# Nanobody mutations against a DUF433 domain-containing protein

A tryptophan on a helix is the landmark of this site on the target, a DUF433 domain-containing protein from Thermoleophilia. The rest of the site is also mostly helical, mixing small alanines with long, charged side chains. Everything said here about structure and binding comes from computed predictions, not measurements.

Target sequence: MGRASRTFSARFAGDVVERLEARTDNKSALAERYVDEGMRMDDHPGITFRDGPAGRRAALAVGPDVWEVVSVLKSGEDSGAAAITGTAEYLQLDASQVRAAVGYYAVFQDEIDNWISRNRQEAEAAEAAWRREQALLS

Starting nanobody: QVQLQESGGGLVQPGGSLRLSCAASGTSLIMSYLGWYRQAPGKERELVASIYGPFEKKYAESVEGRFTISRDNVKNTLYLQMNSLKPEDTAMYYCRDFTSGSWGQGTQVTVSS

Predicted structure:
């Protein structure tokens, strides 16, 4: 965490405040999320944010999560433009959508790498559990 | 809630081929850890093939070189291409999502002359 929080004050229309209050007991946290995500979406056209069982994450507006696109790209043998094209073909996406995910990754690398690492750790844990079951039953 | 449905089983002669499908709902398959198991009558289920992400594949020694696991991300479907089938491949075949622990209902493969 490179920086401490700082106070920001704003005045909203009453109905906006009411809708915000209806959504959360922590207005500051939710307002910060909305502002941050709004700015990221402006900076990265084609990227949005979605909730899910494993948490909220960046995703293509139409398509998979950013971490999934980056995972597929990293899994391939190609580099450069061929990596973009191969990933797009595999995921049935336009090359521009893959570039949007890569552009987001270039700015928010730690966020996306943490998602990839978490998924890998879960897969390895599931494989290890299965192997222990097989060893017990053999 | 993850749901899995297998299809594509049937009766085939030794040396023949079949392609099994597992349609998934309630999960994305793109970076899932998935597998095909089989169970012959009176035996425990055994892992036949598994896949993590698009390219990390593992096979039981008894099927390596003959079976290929793959996925179609658009159809959200897992496949098992089974070639050079032998009578000992006769079993009920199941797909599994390892993360959720979910199983499909199975599809029967019978290899006999």
């Amino acid at each position: 965490m490179g920086r401490a929080s700082r106070t920001f004050s704003a005045r909203f229309a009453g109905d906006v405040v009411e809708r915000l209050e209806a959504r959360t007991d922590n207005k500051s946290a939710l307002a910060e999320r909305y502002v941050d995500e709004g700015m990221r979406m402006d900076d990265h056209p084609g990227i949005t944010f979605r909730d899910g069982p494993a948490g909220r994450r960046a995703a293509l507006a139409v398509g998979p999560d950013v971490w999934e696109v980056v995972s597929v790209l990293k899994s391939g043998e190609d580099s450069g433009a061929a990596a973009i094209t191969g990933t797009a073909e595999y995921l049935q996406l336009d090359a521009s959508q893959v570039r949007a995910a890569v552009g987001y990754y270039a700015v928010f690398q730690d966020e996306i790498d943490n998602w990839i690492s978490r998924n890998r750790q879960e897969a390895e844990a599931a494989e290890a559990a299965w192997r222990r079951e097989q060893a017990l039953l053999s | 809630q993850v749901q899995l449905q297998e299809s594509g089983g049937g009766l085939v002669q030794p040396g023949g081929s079949l392609r099994l499908s597992c349609a998934a709902s309630g999960t994305s398959l793109i970076m899932s850890y998935l597998g095909w198991y089989r169970q012959a009558p009176g035996k425990e289920r055994e892992l036949v093939a598994s896949i993590y992400g698009p390219f990390e594949k593992k096979y039981a020694e008894s099927v390596e070189g003959r079976f290929t696991i793959s996925r179609d991300n658009v159809k959200n479907t897992l496949y098992l291409q089974m070639n050079s089938l032998k009578p000992e491949d006769t079993a009920m075949y199941y797909c599994r999502d390892f993360t959720s622990g979910s199983w499909g209902q199975g599809t029967q493969v019978t290899v006999s002359s």

Residues are numbered sequentially along each chain, not by an antibody scheme. At the start, the binder's framework residues Y37 and L47 meet the target's tryptophan, W130. In CDR1, I30 and M31 cover the patch around target E68, while CDR2 stretches from target S75 and Y90 to R120 and E127. Each trial is compared with the parent sequence, meaning the best design so far.

## Trial 1: Y33->E

With Y33->E in CDR1, the binder is predicted to bind far more weakly. The tyrosine rests against target A123 and E127, whereas the mutant cannot be placed reliably on the target. Glutamate probably costs nonpolar contact and brings a negative charge too close to E127.

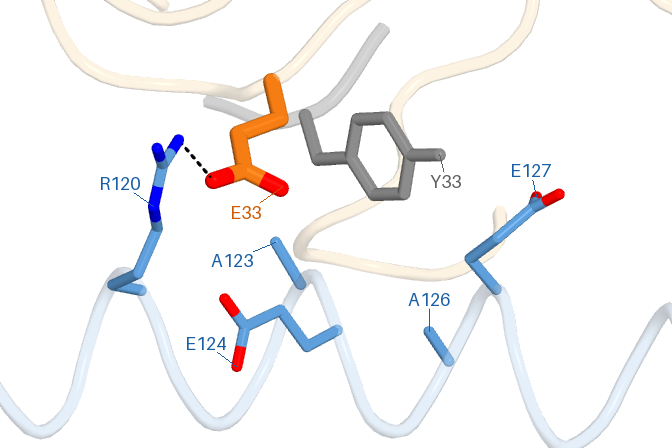
Y33->E near target R120, A123, E124, A126 and E127, with the old side chain gray, the new one orange and target residues blue. The close-ups each come from a single predicted structure, whose polar contacts are dashed; the text follows the consensus of the predictions, so the two can differ.

## Trial 2: Y52->M

The CDR2 mutation Y52->M makes predicted affinity fall sharply. Y52 lies against target R120 and A123 and hydrogen-bonds to N119 and the backbone of R120. With methionine, no dependable complex emerges, plausibly because this flexible side chain supplies neither the ring nor the hydroxyl.

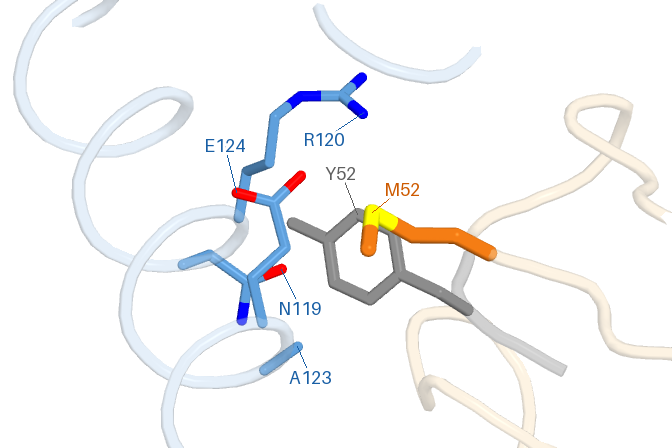
Y52->M with target N119, R120, A123 and E124.

## Trial 3: Y33->G

Y33->G is predicted to impair binding severely. Glycine removes the side chain that meets target A123 and E127, and the binder's placement becomes uncertain. As no charge is added, the result suggests that the position needs some bulk, although a looser backbone may also contribute.

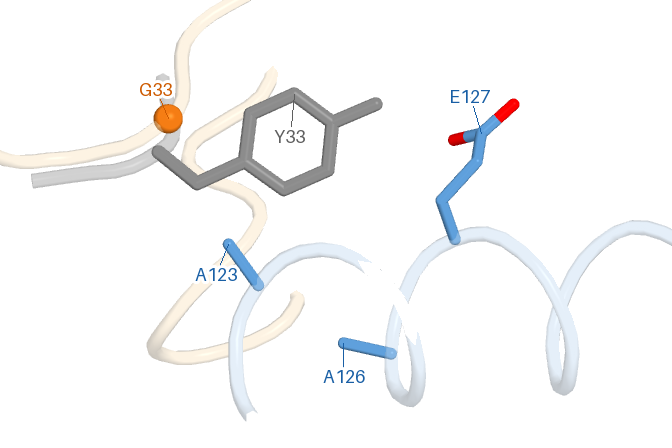
Y33->G beside target A123, A126 and E127.

## Trial 4: Y33->I and F55->H

Combining Y33->I in CDR1 with F55->H in CDR2 lowers predicted affinity. Isoleucine keeps the contact with target A123 but loses that with E127, while histidine sits against target S75 as phenylalanine does. The shorter reach at position 33 may be responsible, but the mutations are not separated.

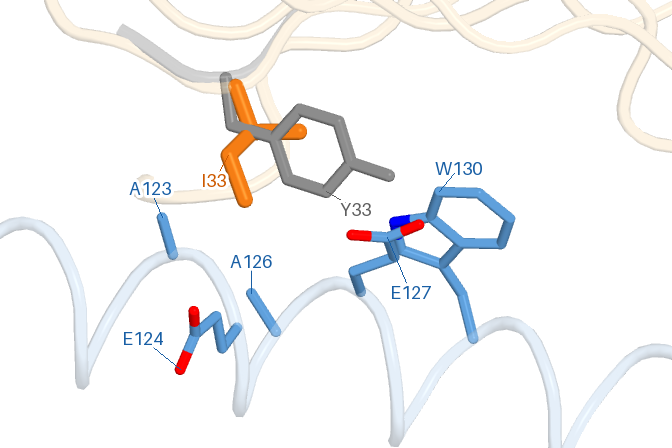
Y33->I with target A123, E124, A126, E127 and W130.

## Trial 5: P54->I

A binder carrying P54->I in CDR2 is predicted to bind more weakly. Proline contacts target Y90, and isoleucine reaches V72 as well, but elsewhere binder S28 loses its hydrogen bond to target E68. Proline's restraint on the loop may be worth more than the added nonpolar contact.

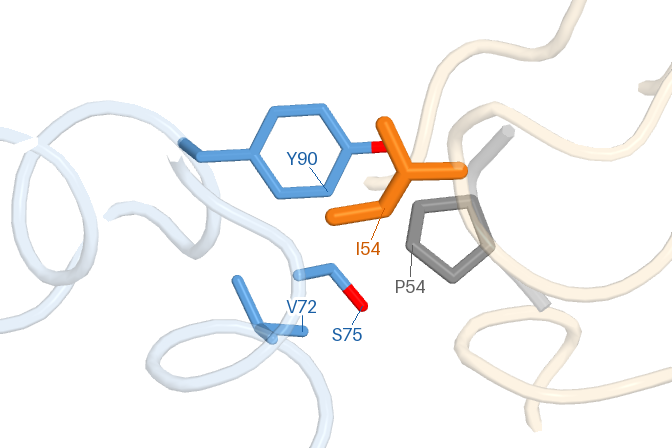
P54->I near target V72, S75 and Y90.

## Trial 6: E56->Y

E56->Y in CDR2 is predicted to impair binding. Glutamate forms a salt bridge with target R120, which tyrosine only grazes, so an aromatic ring seems a poor substitute for the opposite charge. The starting design is still the parent sequence.

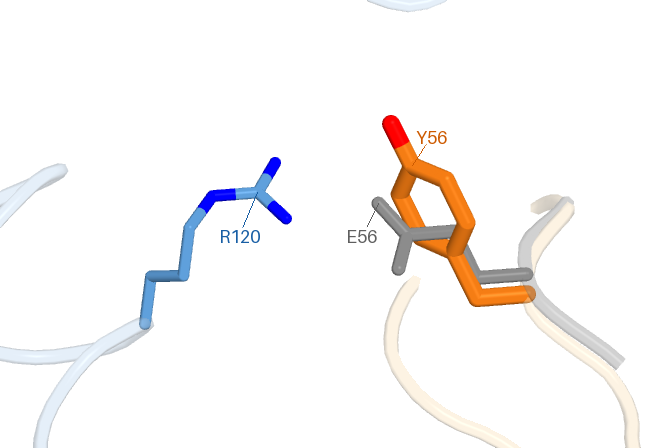
E56->Y beside target R120.

## Trial 7: Y33->L and F55->N

With Y33->L and F55->N together, predicted affinity rises. Leucine preserves the contacts with target A123 and E127 using a smaller side chain. Asparagine replaces the ring's contact with target S75 by a hydrogen bond to that residue's backbone, and binder F98 gains contact with target A126. This trial alone cannot divide the credit, and both mutations enter the parent sequence.

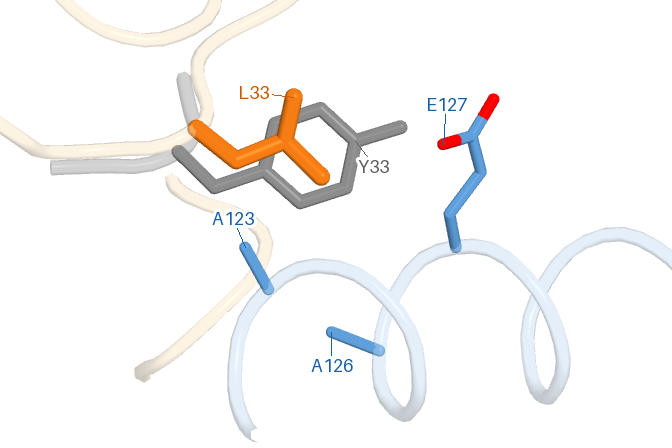
Y33->L with target A123, A126 and E127.

## Trial 8: S28->H and Y52->W

S28->H in CDR1 and Y52->W in CDR2 are together predicted to impair binding greatly. In the parent sequence, S28 hydrogen-bonds to target E68, and Y52 to target N119 and the R120 backbone. Both hydroxyls disappear, but the modelled complex is too uncertain to show which loss matters.

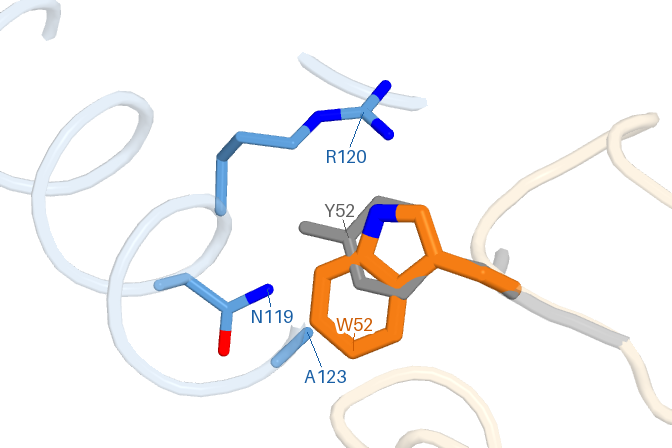
Y52->W near target N119, R120 and A123, with the variant laid onto the earlier design's pose.

## Trial 9: K58->R

K58->R in CDR2 leaves predicted affinity about the same. Either side chain forms a salt bridge with target E127 while lying near the like charge of target R131, so the balance of attraction and repulsion probably changes little. The parent sequence keeps lysine.

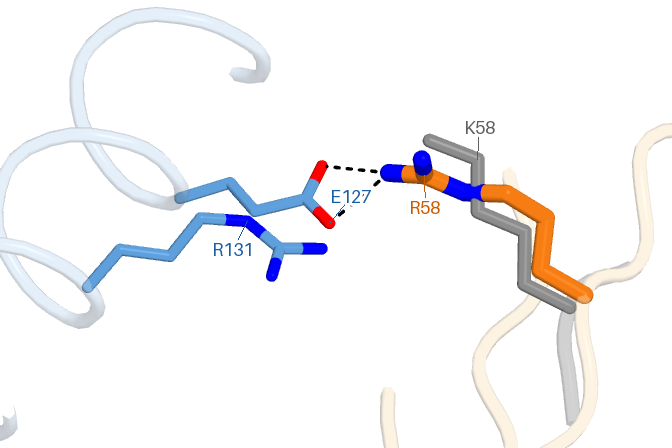
K58->R with target E127 and R131.

## Trial 10: F98->M

After F98->M in CDR3, the binder is predicted to bind more tightly. Phenylalanine lies against target A126 and E127, whereas methionine only brushes them, so the contacts do not explain the gain. M98 is carried forward.

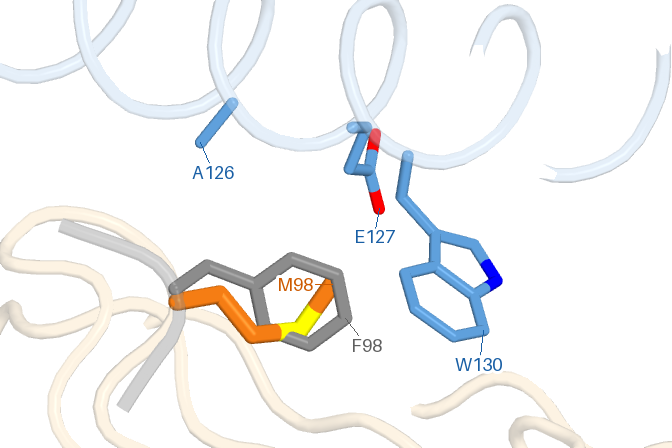
F98->M near target A126, E127 and W130.

## Trial 11: R96->S

The CDR3 mutation R96->S is predicted to improve binding. Arginine makes only glancing contact with target W130, and serine has no lasting contact with the target. Elsewhere, binder R45 and M98 settle against W130 as L47 leaves it. The binder also gives up K58's salt bridge to target E127 and N73's hydrogen bond to target Y90.

Removing a long, charged side chain may let other residues fit around the tryptophan well enough to outweigh those losses. S96 joins the parent sequence.

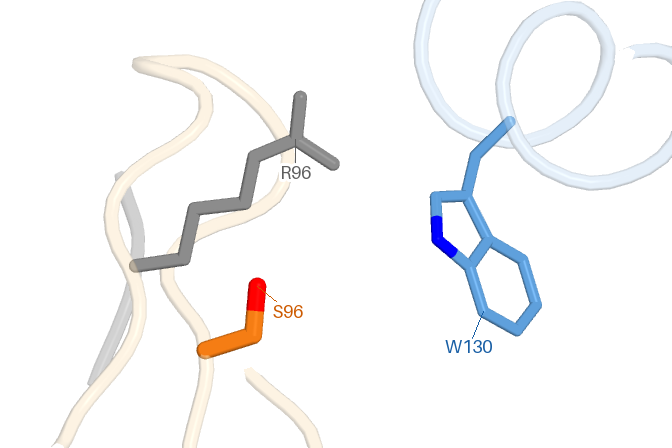
R96->S and target W130.

## Trial 12: T99->N

T99->N in CDR3 makes essentially no difference to predicted binding. Threonine skims target A123 and A126, while asparagine hydrogen-bonds to target N119. The new bond may only repay the cost of taking these polar groups out of water. T99 stays.

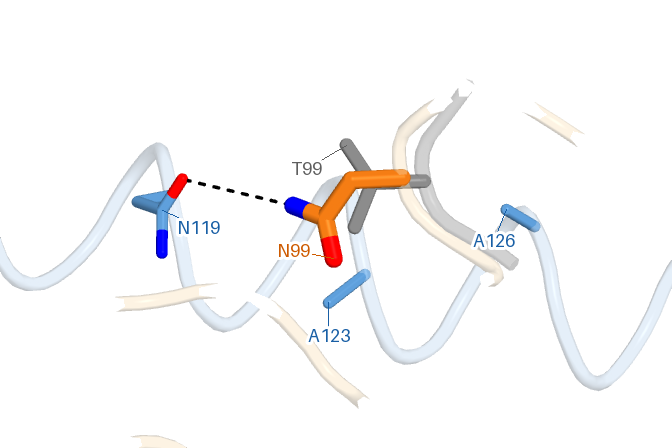
T99->N with target N119, A123 and A126.

## Trial 13: L33->Y

When L33->Y restores the starting residue, predicted affinity falls. Tyrosine touches target A126 in addition to A123 and E127, but binder M98 loses contact with target W130, perhaps because the larger ring crowds it. This isolates position 33 and favors leucine, at least in the present parent sequence.

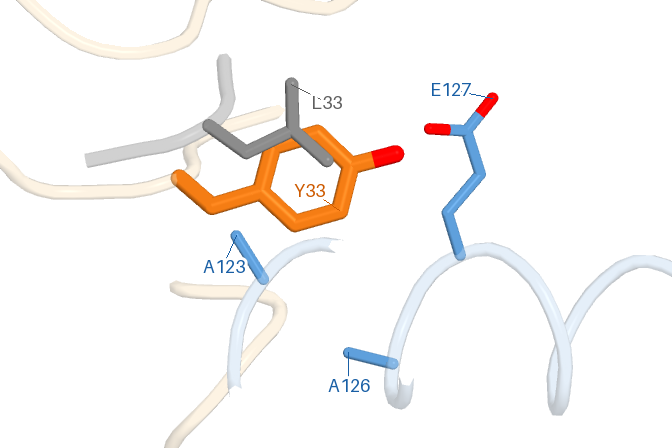
L33->Y beside target A123, A126 and E127.

## Trial 14: L33->S

L33->S gives a binder predicted to bind much more weakly. Leucine rests on target A123 and E127, while serine scarcely reaches A123. Binder I30 also loses contact with target E68, as do binder R45 and M98 with target W130. As with glycine, too little bulk here appears to unsettle the wider interface.

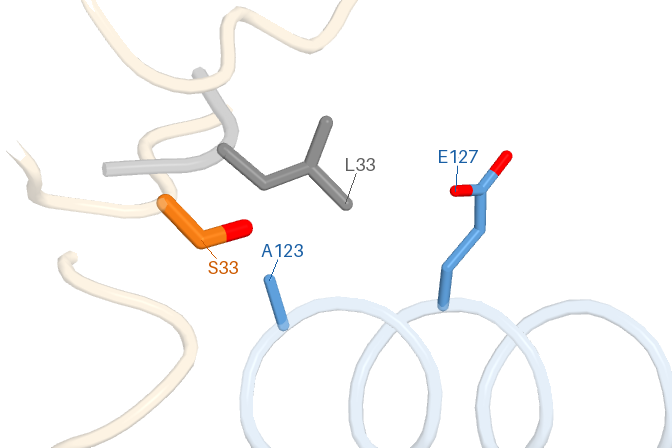
L33->S with target A123 and E127.

## Trial 15: Y52->T

With Y52->T, predicted affinity falls steeply. The mutant has no trustworthy bound arrangement to compare with the parent sequence. Threonine has a hydroxyl, but is probably too short to reach target N119 and the R120 backbone or to cover A123 as tyrosine does.

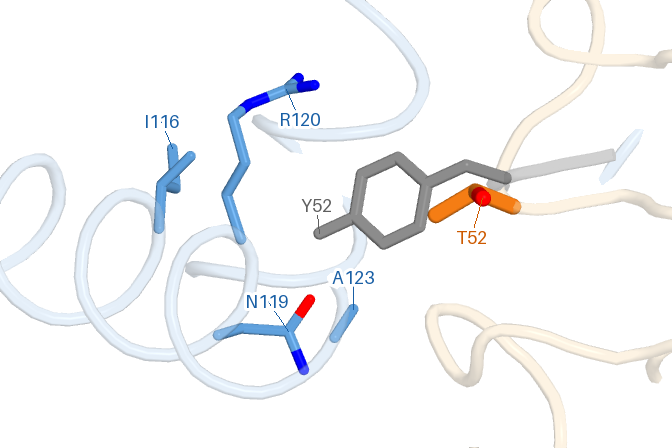
Y52->T near target I116, N119, R120 and A123.

## Trial 16: L33->I

The mutation L33->I is predicted to impair binding. Both isomers contact target A123 and E127, and binder K58 even regains its salt bridge to E127, so the contacts leave the result unexplained. Branching nearer the backbone may make isoleucine a poorer fit. Leucine remains.

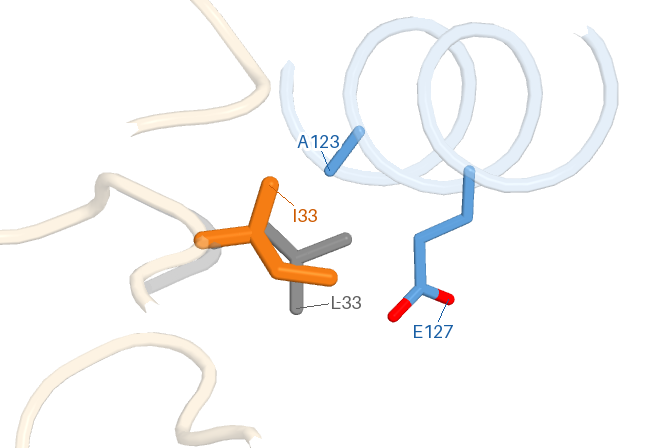
L33->I beside target A123 and E127.

## Trial 17: Y52->W

On its own, Y52->W yields a binder predicted to bind far more weakly. Tryptophan still lies against target R120, but lacks tyrosine's contact with A123 and its hydrogen bonds to N119 and the R120 backbone. The backbone hydrogen bond from binder M31 to target N119 also goes. An aromatic ring alone appears insufficient, and Y52 stays.

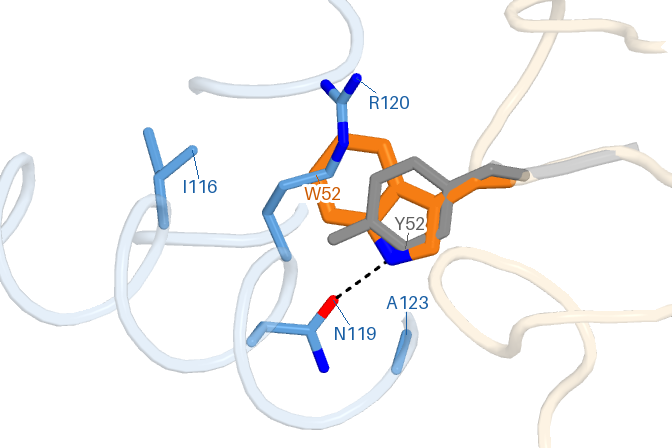
Y52->W with target I116, N119, R120 and A123.

## The design with Y33->L, F55->N, R96->S and F98->M

The best design overall comes from trial 11 and is predicted to bind far more tightly than the starting nanobody, with a confidently modelled interface.

Final sequence: QVQLQESGGGLVQPGGSLRLSCAASGTSLIMSLLGWYRQAPGKERELVASIYGPNEKKYAESVEGRFTISRDNVKNTLYLQMNSLKPEDTAMYYCSDMTSGSWGQGTQVTVSS

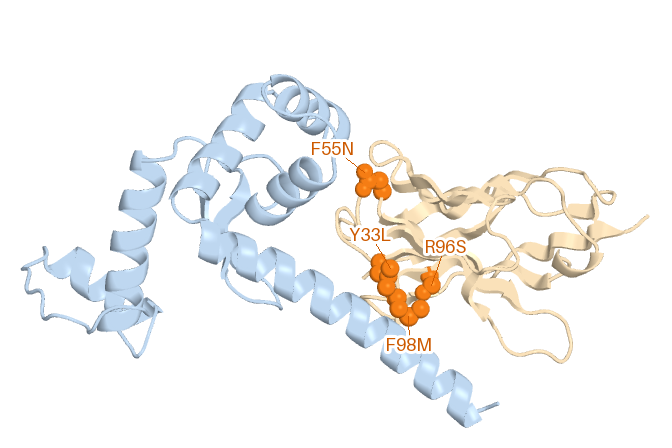
The whole final complex, with the target pale blue, the binder pale orange and side chains that differ from the start as orange spheres.

## What this target wants from a binder

The predictions favor a close fit around target A123, supplied by binder positions 52 and 33. At 52 they favor tyrosine, whose ring covers target R120 and A123 while its hydroxyl can reach N119 and the R120 backbone. At 33 they favor the medium-sized, nonpolar leucine over tyrosine or isoleucine.

Around target W130, the preferred models have a small serine at binder position 96 and a flexible methionine at 98, with framework Y37, R45 and W103 also meeting the tryptophan. In CDR2, they retain proline at 54, against target V72, S75 and Y90, and a negative charge at 56, opposite target R120. Binder N55 hydrogen-bonds to the target S75 backbone, though its separate value is unknown. Binder I30 and M31 provide nonpolar contact around target E68, and N73 and V74 meet target Y90 and Q92, but none of these is varied.

The predictions weigh most heavily against methionine, threonine or tryptophan at 52, and against a tiny or acidic residue at 33. They also give little reason to pursue extra contacts for their own sake: a new hydrogen bond at 99 brings no clear gain, and wider contact at 33 or 54 comes with losses elsewhere in the interface.